The binder covers a surface of Brevibacillus kinase-associated lipoprotein B formed mainly by a long loop and the strand that follows it, with helices along one side. This surface mixes nonpolar and aromatic patches with charged side chains and exposed backbone.

Target sequence: MSERSLQLGDIVTVRHRTGEYISEIIELTPSKALVKTLAVLTHPTQGDLHNLYETNVPLFHQRKAMAFLEKVYVPTAVLQPYSGEGVPSYPDSLQQALQKLEEQLRERGDEYANLALHQLTQLREEYFS

The starting design, a 93-residue minibinder: MIEEIKKLIEKAIRSIAAGEDAEDDADEIARLLKRLSKSGLREIKEFLLEPRRQLIKKGLIPINYPKPPSRNASSYEDFFSSLLQLIDRLIAQ

Computed backbone of the complex, before any changes:
Amino acid sequence: MSERSLQLGDIVTVRHRTGEYISEIIELTPSKALVKTLAVLTHPTQGDLHNLYETNVPLFHQRKAMAFLEKVYVPTAVLQPYSGEGVPSYPDSLQQALQKLEEQLRERGDEYANLALHQLTQLREEYFS
Amino acid sequence: MIEEIKKLIEKAIRSIAAGEDAEDDADEIARLLKRLSKSGLREIKEFLLEPRRQLIKKGLIPINYPKPPSRNASSYEDFFSSLLQLIDRLIAQ
């Protein structure tokens, strides 16, 4: 079999609230898993989840990346085996994920991107101050 | 309307503690906040800061980076930061 069943201690990728992470499985049932965050692959999208890229929303949500070793329950079905050779350090992965989102927003260049970049400026200060 | 907002805040905090999504409640809180006077906004701001302070004391909201491991920390932080930013902006208008 080219893909084996997931088990405790496995390193996986997981999407959670528009972010994507490399995580370790620390609890596992058929329906849900508790995972522990090791690195950031994709920084969360800013603003409203139901109306992506909209500025006229009830609340323009600020969304932090999950912190190093932060734990969340996720459905087991959303876990994917991580096939990379190593797990990048959390600080380097966070910087790279944040930079990638900032570059995408600068290329987009609209009113939404300006609001999102403002949120990311504040988060960058909190992450790396 | 103040009491309705306070009840929604308490509900959202309970949802986050249970690992549930509180974004719909946060959106409804935001809609109601936009209808308040500046004095009402200051009252809700003070109401938000006390439970946030208690969650920090319990270690459920880390105050320094890199953060110690805790469950749902980013969800608590997102909820309070987003609403406090809105309140500050509305007061400043």

The binder's second and fourth helices meet the target loop around Pro58 and Leu59, and the fourth also reaches target Lys64 and Glu70. A binder loop, from Tyr65 to Arg71, extends from the target's helices to its strand.

All structures and outcomes here come from computed predictions of the interface, not from measurements of binding. Each variant is made from the incumbent, the best design so far, and compared with it.

## Ala73Leu and Asp78Val

Both edits fall in the fourth helix. Ala73 hydrogen-bonds through its backbone to target Glu70, while Asp78 lies against target Gln62 and Arg63 and hydrogen-bonds to the Lys64 backbone. The variant scores far below the incumbent. No reliable pose emerges, so contacts cannot show which edit is responsible.

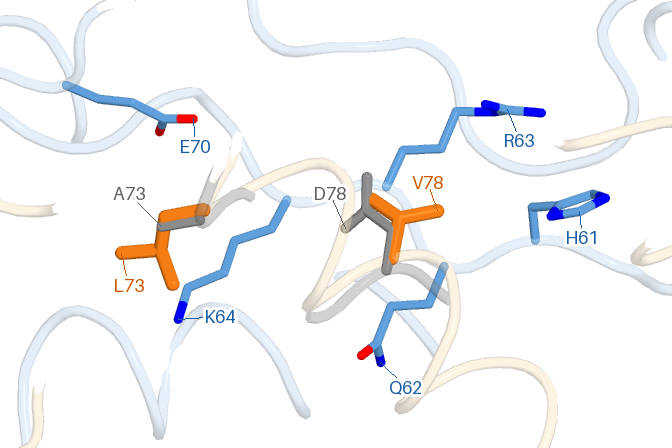
Ala73Leu and Asp78Val, with old side chains in gray, new ones in orange, and target residues including Arg63, Lys64 and Glu70 in blue. Dashes in these pictures mark polar contacts in a single prediction; the text follows the consensus of the predictions, so the two can differ.

## Glu77Asp

This edit shortens a fourth-helix acid that forms a salt bridge with target Lys64. The result scores below the incumbent. Asp77 keeps the bridge, but binder Tyr65 loses contact with target Tyr90. Reaching the lysine with a shorter side chain may shift the binder.

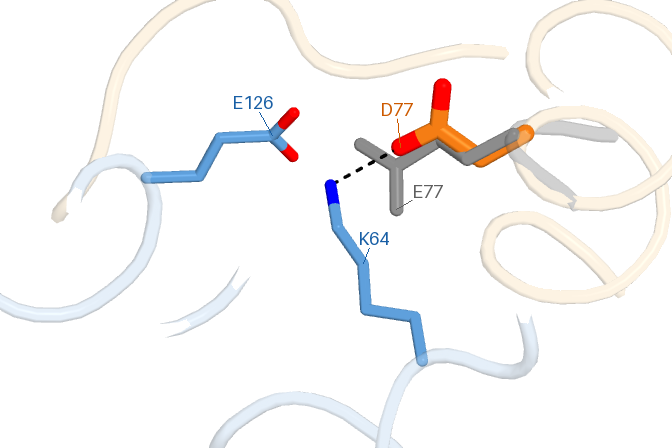
Glu77Asp beside target Lys64 and Glu126.

## Lys67Tyr

Lys67, in the binder loop, rests on target Ala67, close to the like charge of target Lys64. With tyrosine here, the design scores above the incumbent and replaces it. The ring packs against target Phe68 and Tyr90, and binder Tyr65 trades its Tyr90 contact for hydrogen bonds to the target backbone at Ala65 and Ala67. Aromatic packing and relief of repulsion probably both help.

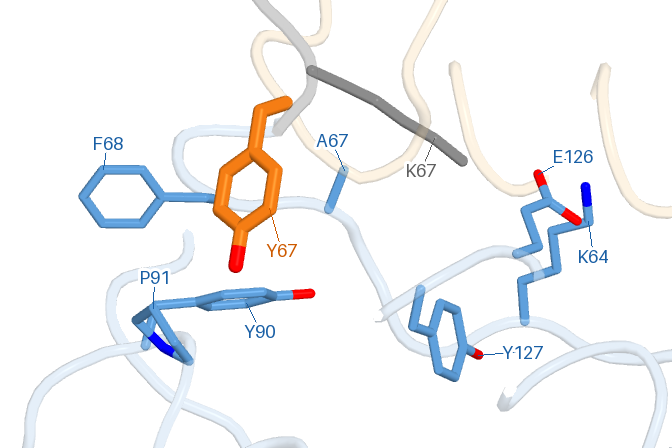
Lys67Tyr among target residues including Lys64, Phe68 and Tyr90.

## Asp21Thr

Asp21, in an earlier binder loop, only grazes target Arg17. The threonine variant scores about level with the incumbent and is not kept. Its contact with Arg17 is equally faint, and gains and losses elsewhere appear to cancel.

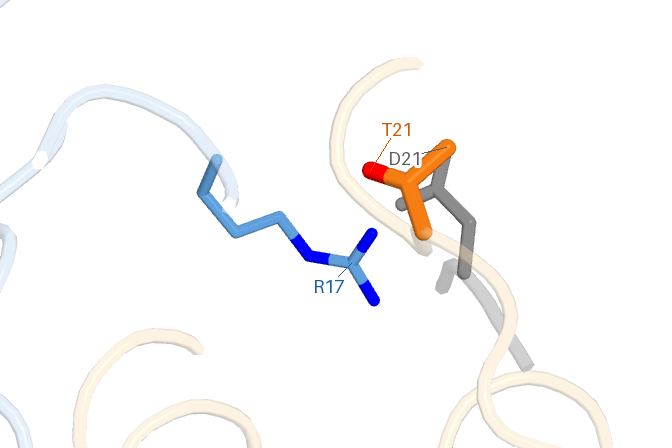
Asp21Thr near target Arg17.

## Asp27Glu and Asp78Leu

In the second helix, Asp27 touches target Pro58, hydrogen-bonds to His61 and sits near the acidic Asp48. Binder Asp78 meets target Arg63 and the Lys64 backbone. Together the edits score far below the incumbent, and the binder cannot be placed with confidence. Both variants with a nonpolar residue at 78 fare badly, which suggests a need for polarity there, though neither isolates that edit.

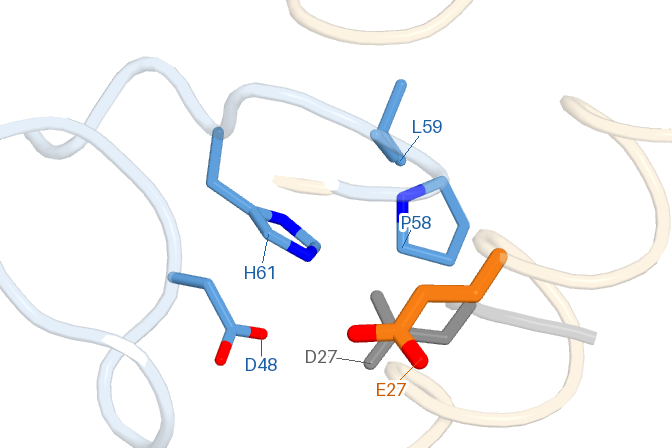
Asp27Glu with target Asp48, Pro58, Leu59 and His61.

## Glu20Asp and Tyr67Arg

Of these two binder loop residues, Glu20 brushes target Arg17 and Tyr67 lies on target Phe68 and Tyr90. The pair scores below the incumbent. Neither new residue holds a lasting contact, and binder Tyr65 loses its hydrogen bonds to the target backbone. Removing the ring is the likelier cause, although the edits are not separated.

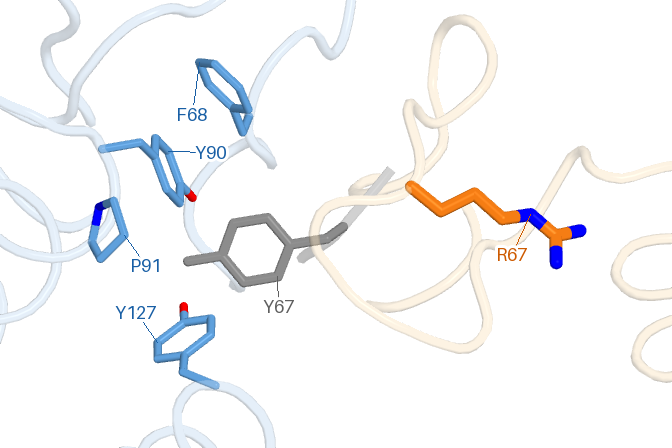
Tyr67Arg with target Phe68, Tyr90, Pro91 and Tyr127.

## Tyr65Pro

Binder Tyr65 leans on target Lys64, Ala67 and Tyr127 and hydrogen-bonds to the target backbone. Proline in its place scores below the incumbent. It makes no consistent contact, and neighboring binder Pro66 loses packing and its backbone hydrogen bond with target Phe68. The tyrosine seems to anchor this end of the loop.

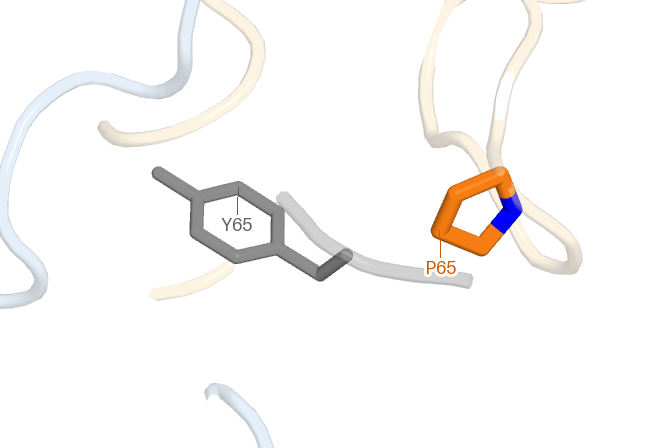
Tyr65Pro, with the old binder laid onto the new pose and no target residue near enough to draw.

## Gly19Asp and Arg71Met

Both positions lie in binder loops: Gly19 has no regular partner, and Arg71 only skims target Leu34, Lys71 and Tyr73. This variant scores above the incumbent, and both edits carry forward. Met71 settles onto all three residues, while Asp19 also reaches target Tyr73. An uncharged, flexible chain plausibly suits this patch better than an arginine beside a lysine, but either edit could supply the gain.

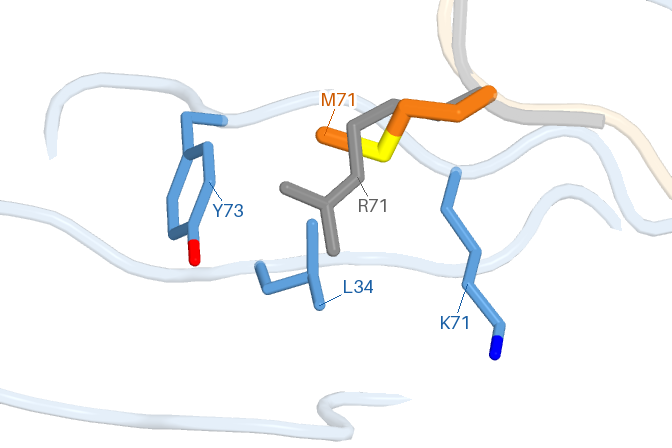
Arg71Met facing target Leu34, Lys71 and Tyr73.

## Asp27Asn

The edit neutralizes binder Asp27, which contacts target Pro58 near Asp48. The variant scores about the same as the incumbent, which stays. Asn27 retains the Pro58 contact, so the repulsion it removes probably costs little.

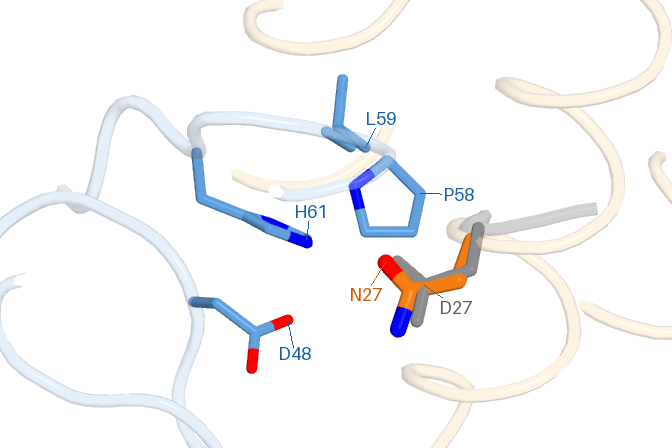
Asp27Asn near target Asp48, Pro58, Leu59 and His61.

## Met71Glu

An acid replaces the binder methionine lying across target Leu34, Lys71 and Tyr73. It scores far below the incumbent. Glu71 keeps only a glancing contact with the lysine, and binder Asp19 leaves target Tyr73. Nonpolar packing apparently matters more here than offering the lysine an opposite charge.

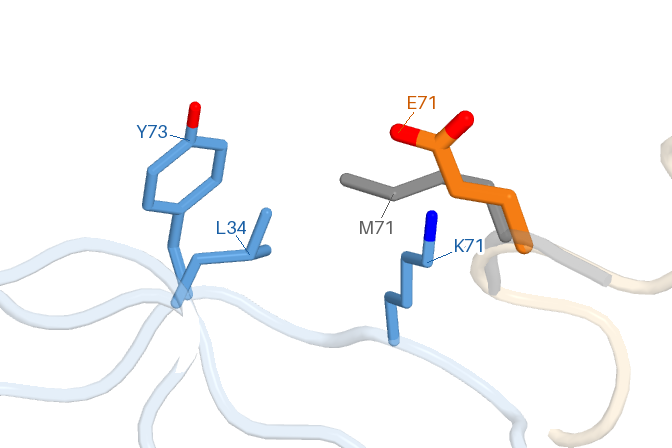
Met71Glu beside target Leu34, Lys71 and Tyr73.

## Pro66Gly and Glu77Ala

Binder Pro66 sits against target Ala67, Tyr90 and Tyr127 and shares a backbone hydrogen bond with Phe68. Binder Glu77 pairs with target Lys64, near the like-charged Glu126. Trimming both gives a design that scores below the incumbent. Only faint contacts remain, from Gly66 to target Phe68 and from Ala77 to target Lys64. A looser loop, the missing salt bridge or both could explain the drop.

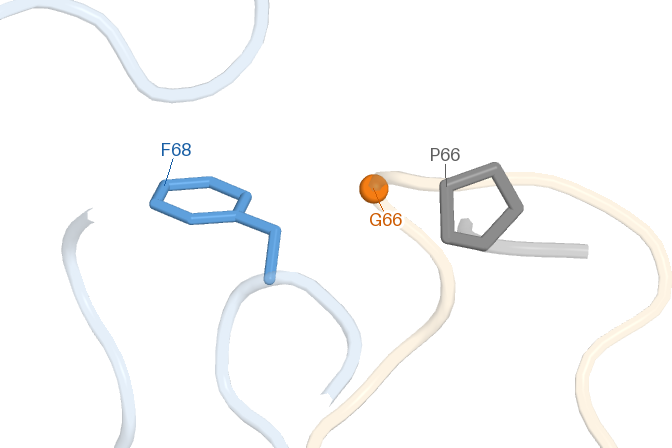
Pro66Gly near target Phe68, with the old binder laid onto the new pose.

## Leu83Tyr

Leu83, in the fourth helix, is one of several binder residues surrounding target Leu59. The tyrosine variant scores far below the incumbent. Tyr83 still touches Leu59, but binder Asp78 loses its contacts with target His61 and its salt bridge to Arg63, while regaining a bond to the Lys64 backbone. The larger, more polar side chain may fit poorly, though the contacts do not explain so large a drop.

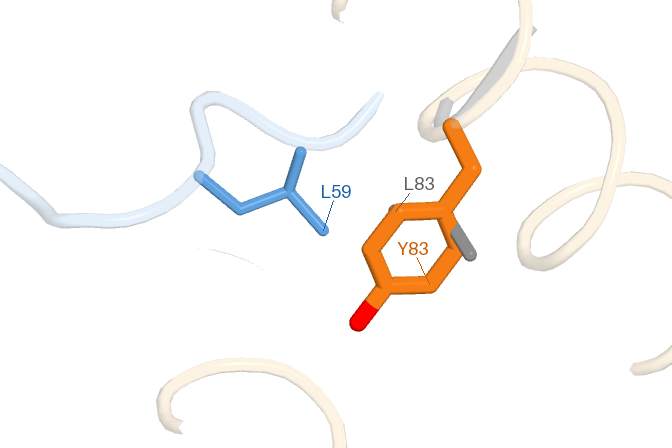
Leu83Tyr against target Leu59.

## Ser74Asn

Near the start of the fourth helix, Ser74 touches target Met66 and hydrogen-bonds to Glu70 through both side chain and backbone. Asparagine here scores below the incumbent. It gains bonds to the target backbone at Lys64 and Ala65 but gives up the side-chain bond to Glu70, and packing is lost elsewhere. The small hydroxyl seems the better fit.

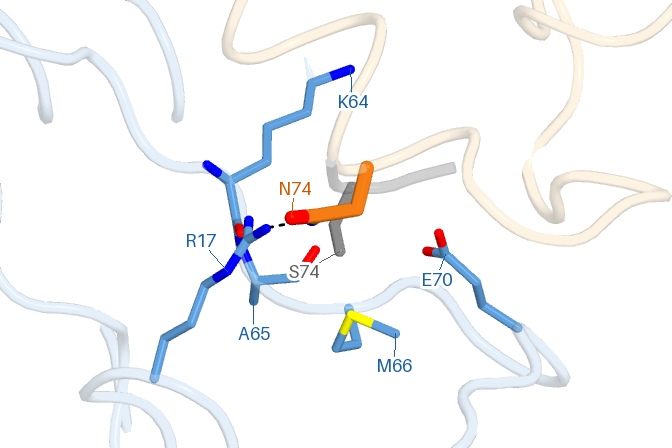
Ser74Asn with target Arg17, Lys64, Ala65, Met66 and Glu70.

## Pro69Gly

Pro69, in the binder loop, makes only light contact with target Phe68 and Leu69. The glycine variant scores above the incumbent and takes its place. Gly69 forms a backbone hydrogen bond with Phe68, and binder Tyr67 extends its packing to target Pro91. Glycine has the amide hydrogen that proline lacks, plus more freedom to turn, which probably lets the backbones pair.

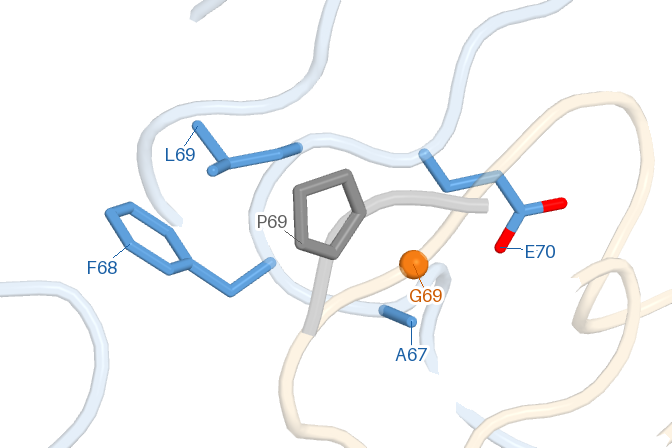
Pro69Gly alongside target Ala67, Phe68, Leu69 and Glu70.

## Ser81Thr

This edit adds a methyl group to a fourth-helix serine that hydrogen-bonds to target Lys64. Scoring roughly even with the incumbent, it is not carried forward. Thr81 exchanges the bond for packing against target Gln62, apparently a fair trade.

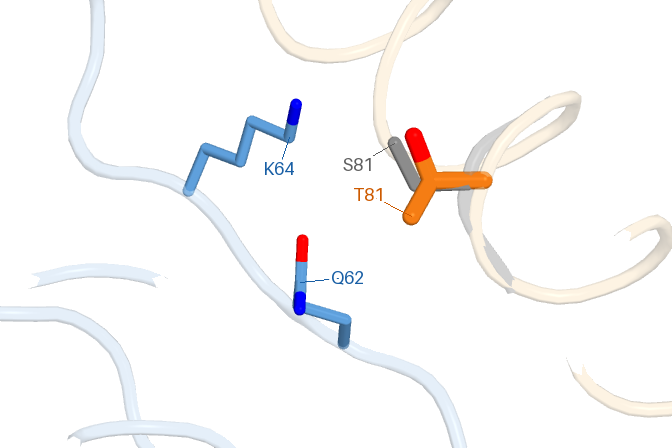
Ser81Thr with target Gln62 and Lys64.

## Pro66Thr

Here binder Pro66, which meets target Ala67, Phe68, Tyr90 and Tyr127, is edited alone. The variant scores below the incumbent. Thr66 merely brushes Tyr127, and binder Tyr67 comes off target Phe68 and Tyr90. Proline likely both provides packing and positions its neighbor.

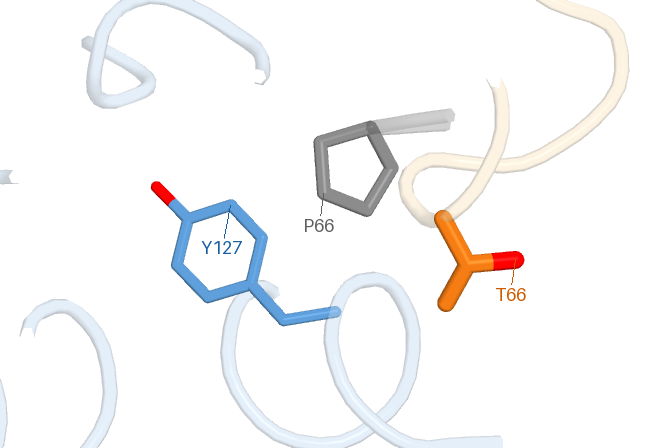
Pro66Thr near target Tyr127, with the old binder laid onto the new pose.

## Tyr65His

Binder Tyr65 now lies against target Lys64, Ala67, Glu126 and Tyr127 and hydrogen-bonds to the Ala65 backbone. With histidine, the design scores below the incumbent. His65 keeps all of these except Glu126, and binder Ser74 loses touch with target Met66. The smaller ring may fill the site less well.

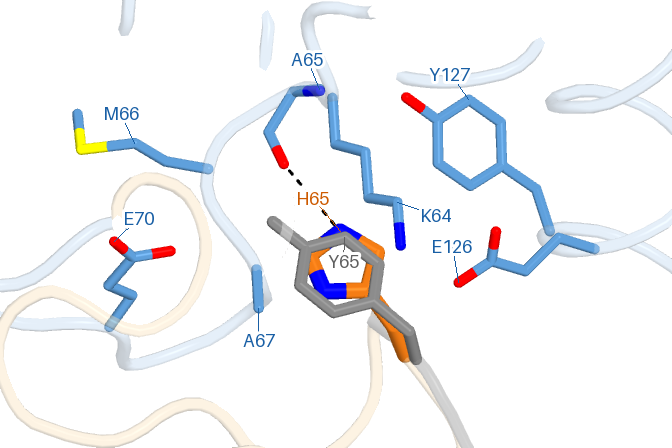
Tyr65His among target residues including Lys64, Ala65, Glu126 and Tyr127.

## What the target wants

The best design carries Gly19Asp, Lys67Tyr, Pro69Gly and Arg71Met. It scores far above the start, and its interface is predicted with confidence.

Final sequence: MIEEIKKLIEKAIRSIAADEDAEDDADEIARLLKRLSKSGLREIKEFLLEPRRQLIKKGLIPINYPYPGSMNASSYEDFFSSLLQLIDRLIAQ

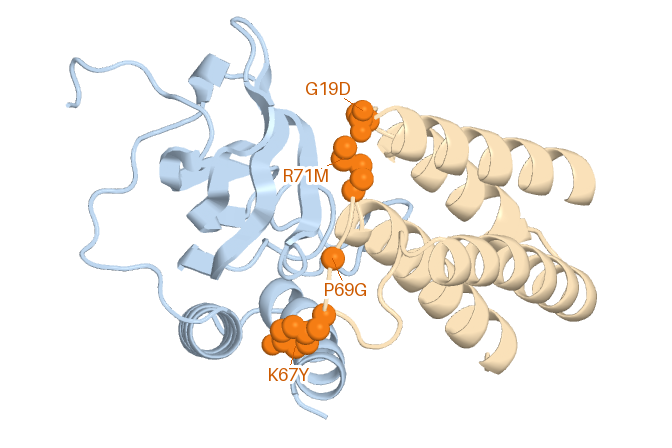
The final complex, with the target in pale blue, the binder in pale orange and side chains that differ from the start as orange spheres.

The predictions favor a binder loop that covers the target's aromatic patches and pairs with its backbone. That means tyrosines at 65 and 67 with proline between them, glycine at 69 to bond with target Phe68, and a nonpolar methionine at 71. Binder Asp19 adds a contact with target Tyr73, though its separate worth is untested.

In the fourth helix, they favor a small hydroxyl at 74 for target Glu70, the longer acid at 77 for target Lys64, leucine at 83 against target Leu59, and probably aspartate at 78. The modest single edits at binder positions 21, 27 and 81 make little difference. The predictions weigh against charge at 67 or 71, proline at 65 or 69, bulkier residues at 74 or 83 and, less certainly, a nonpolar side chain at 78.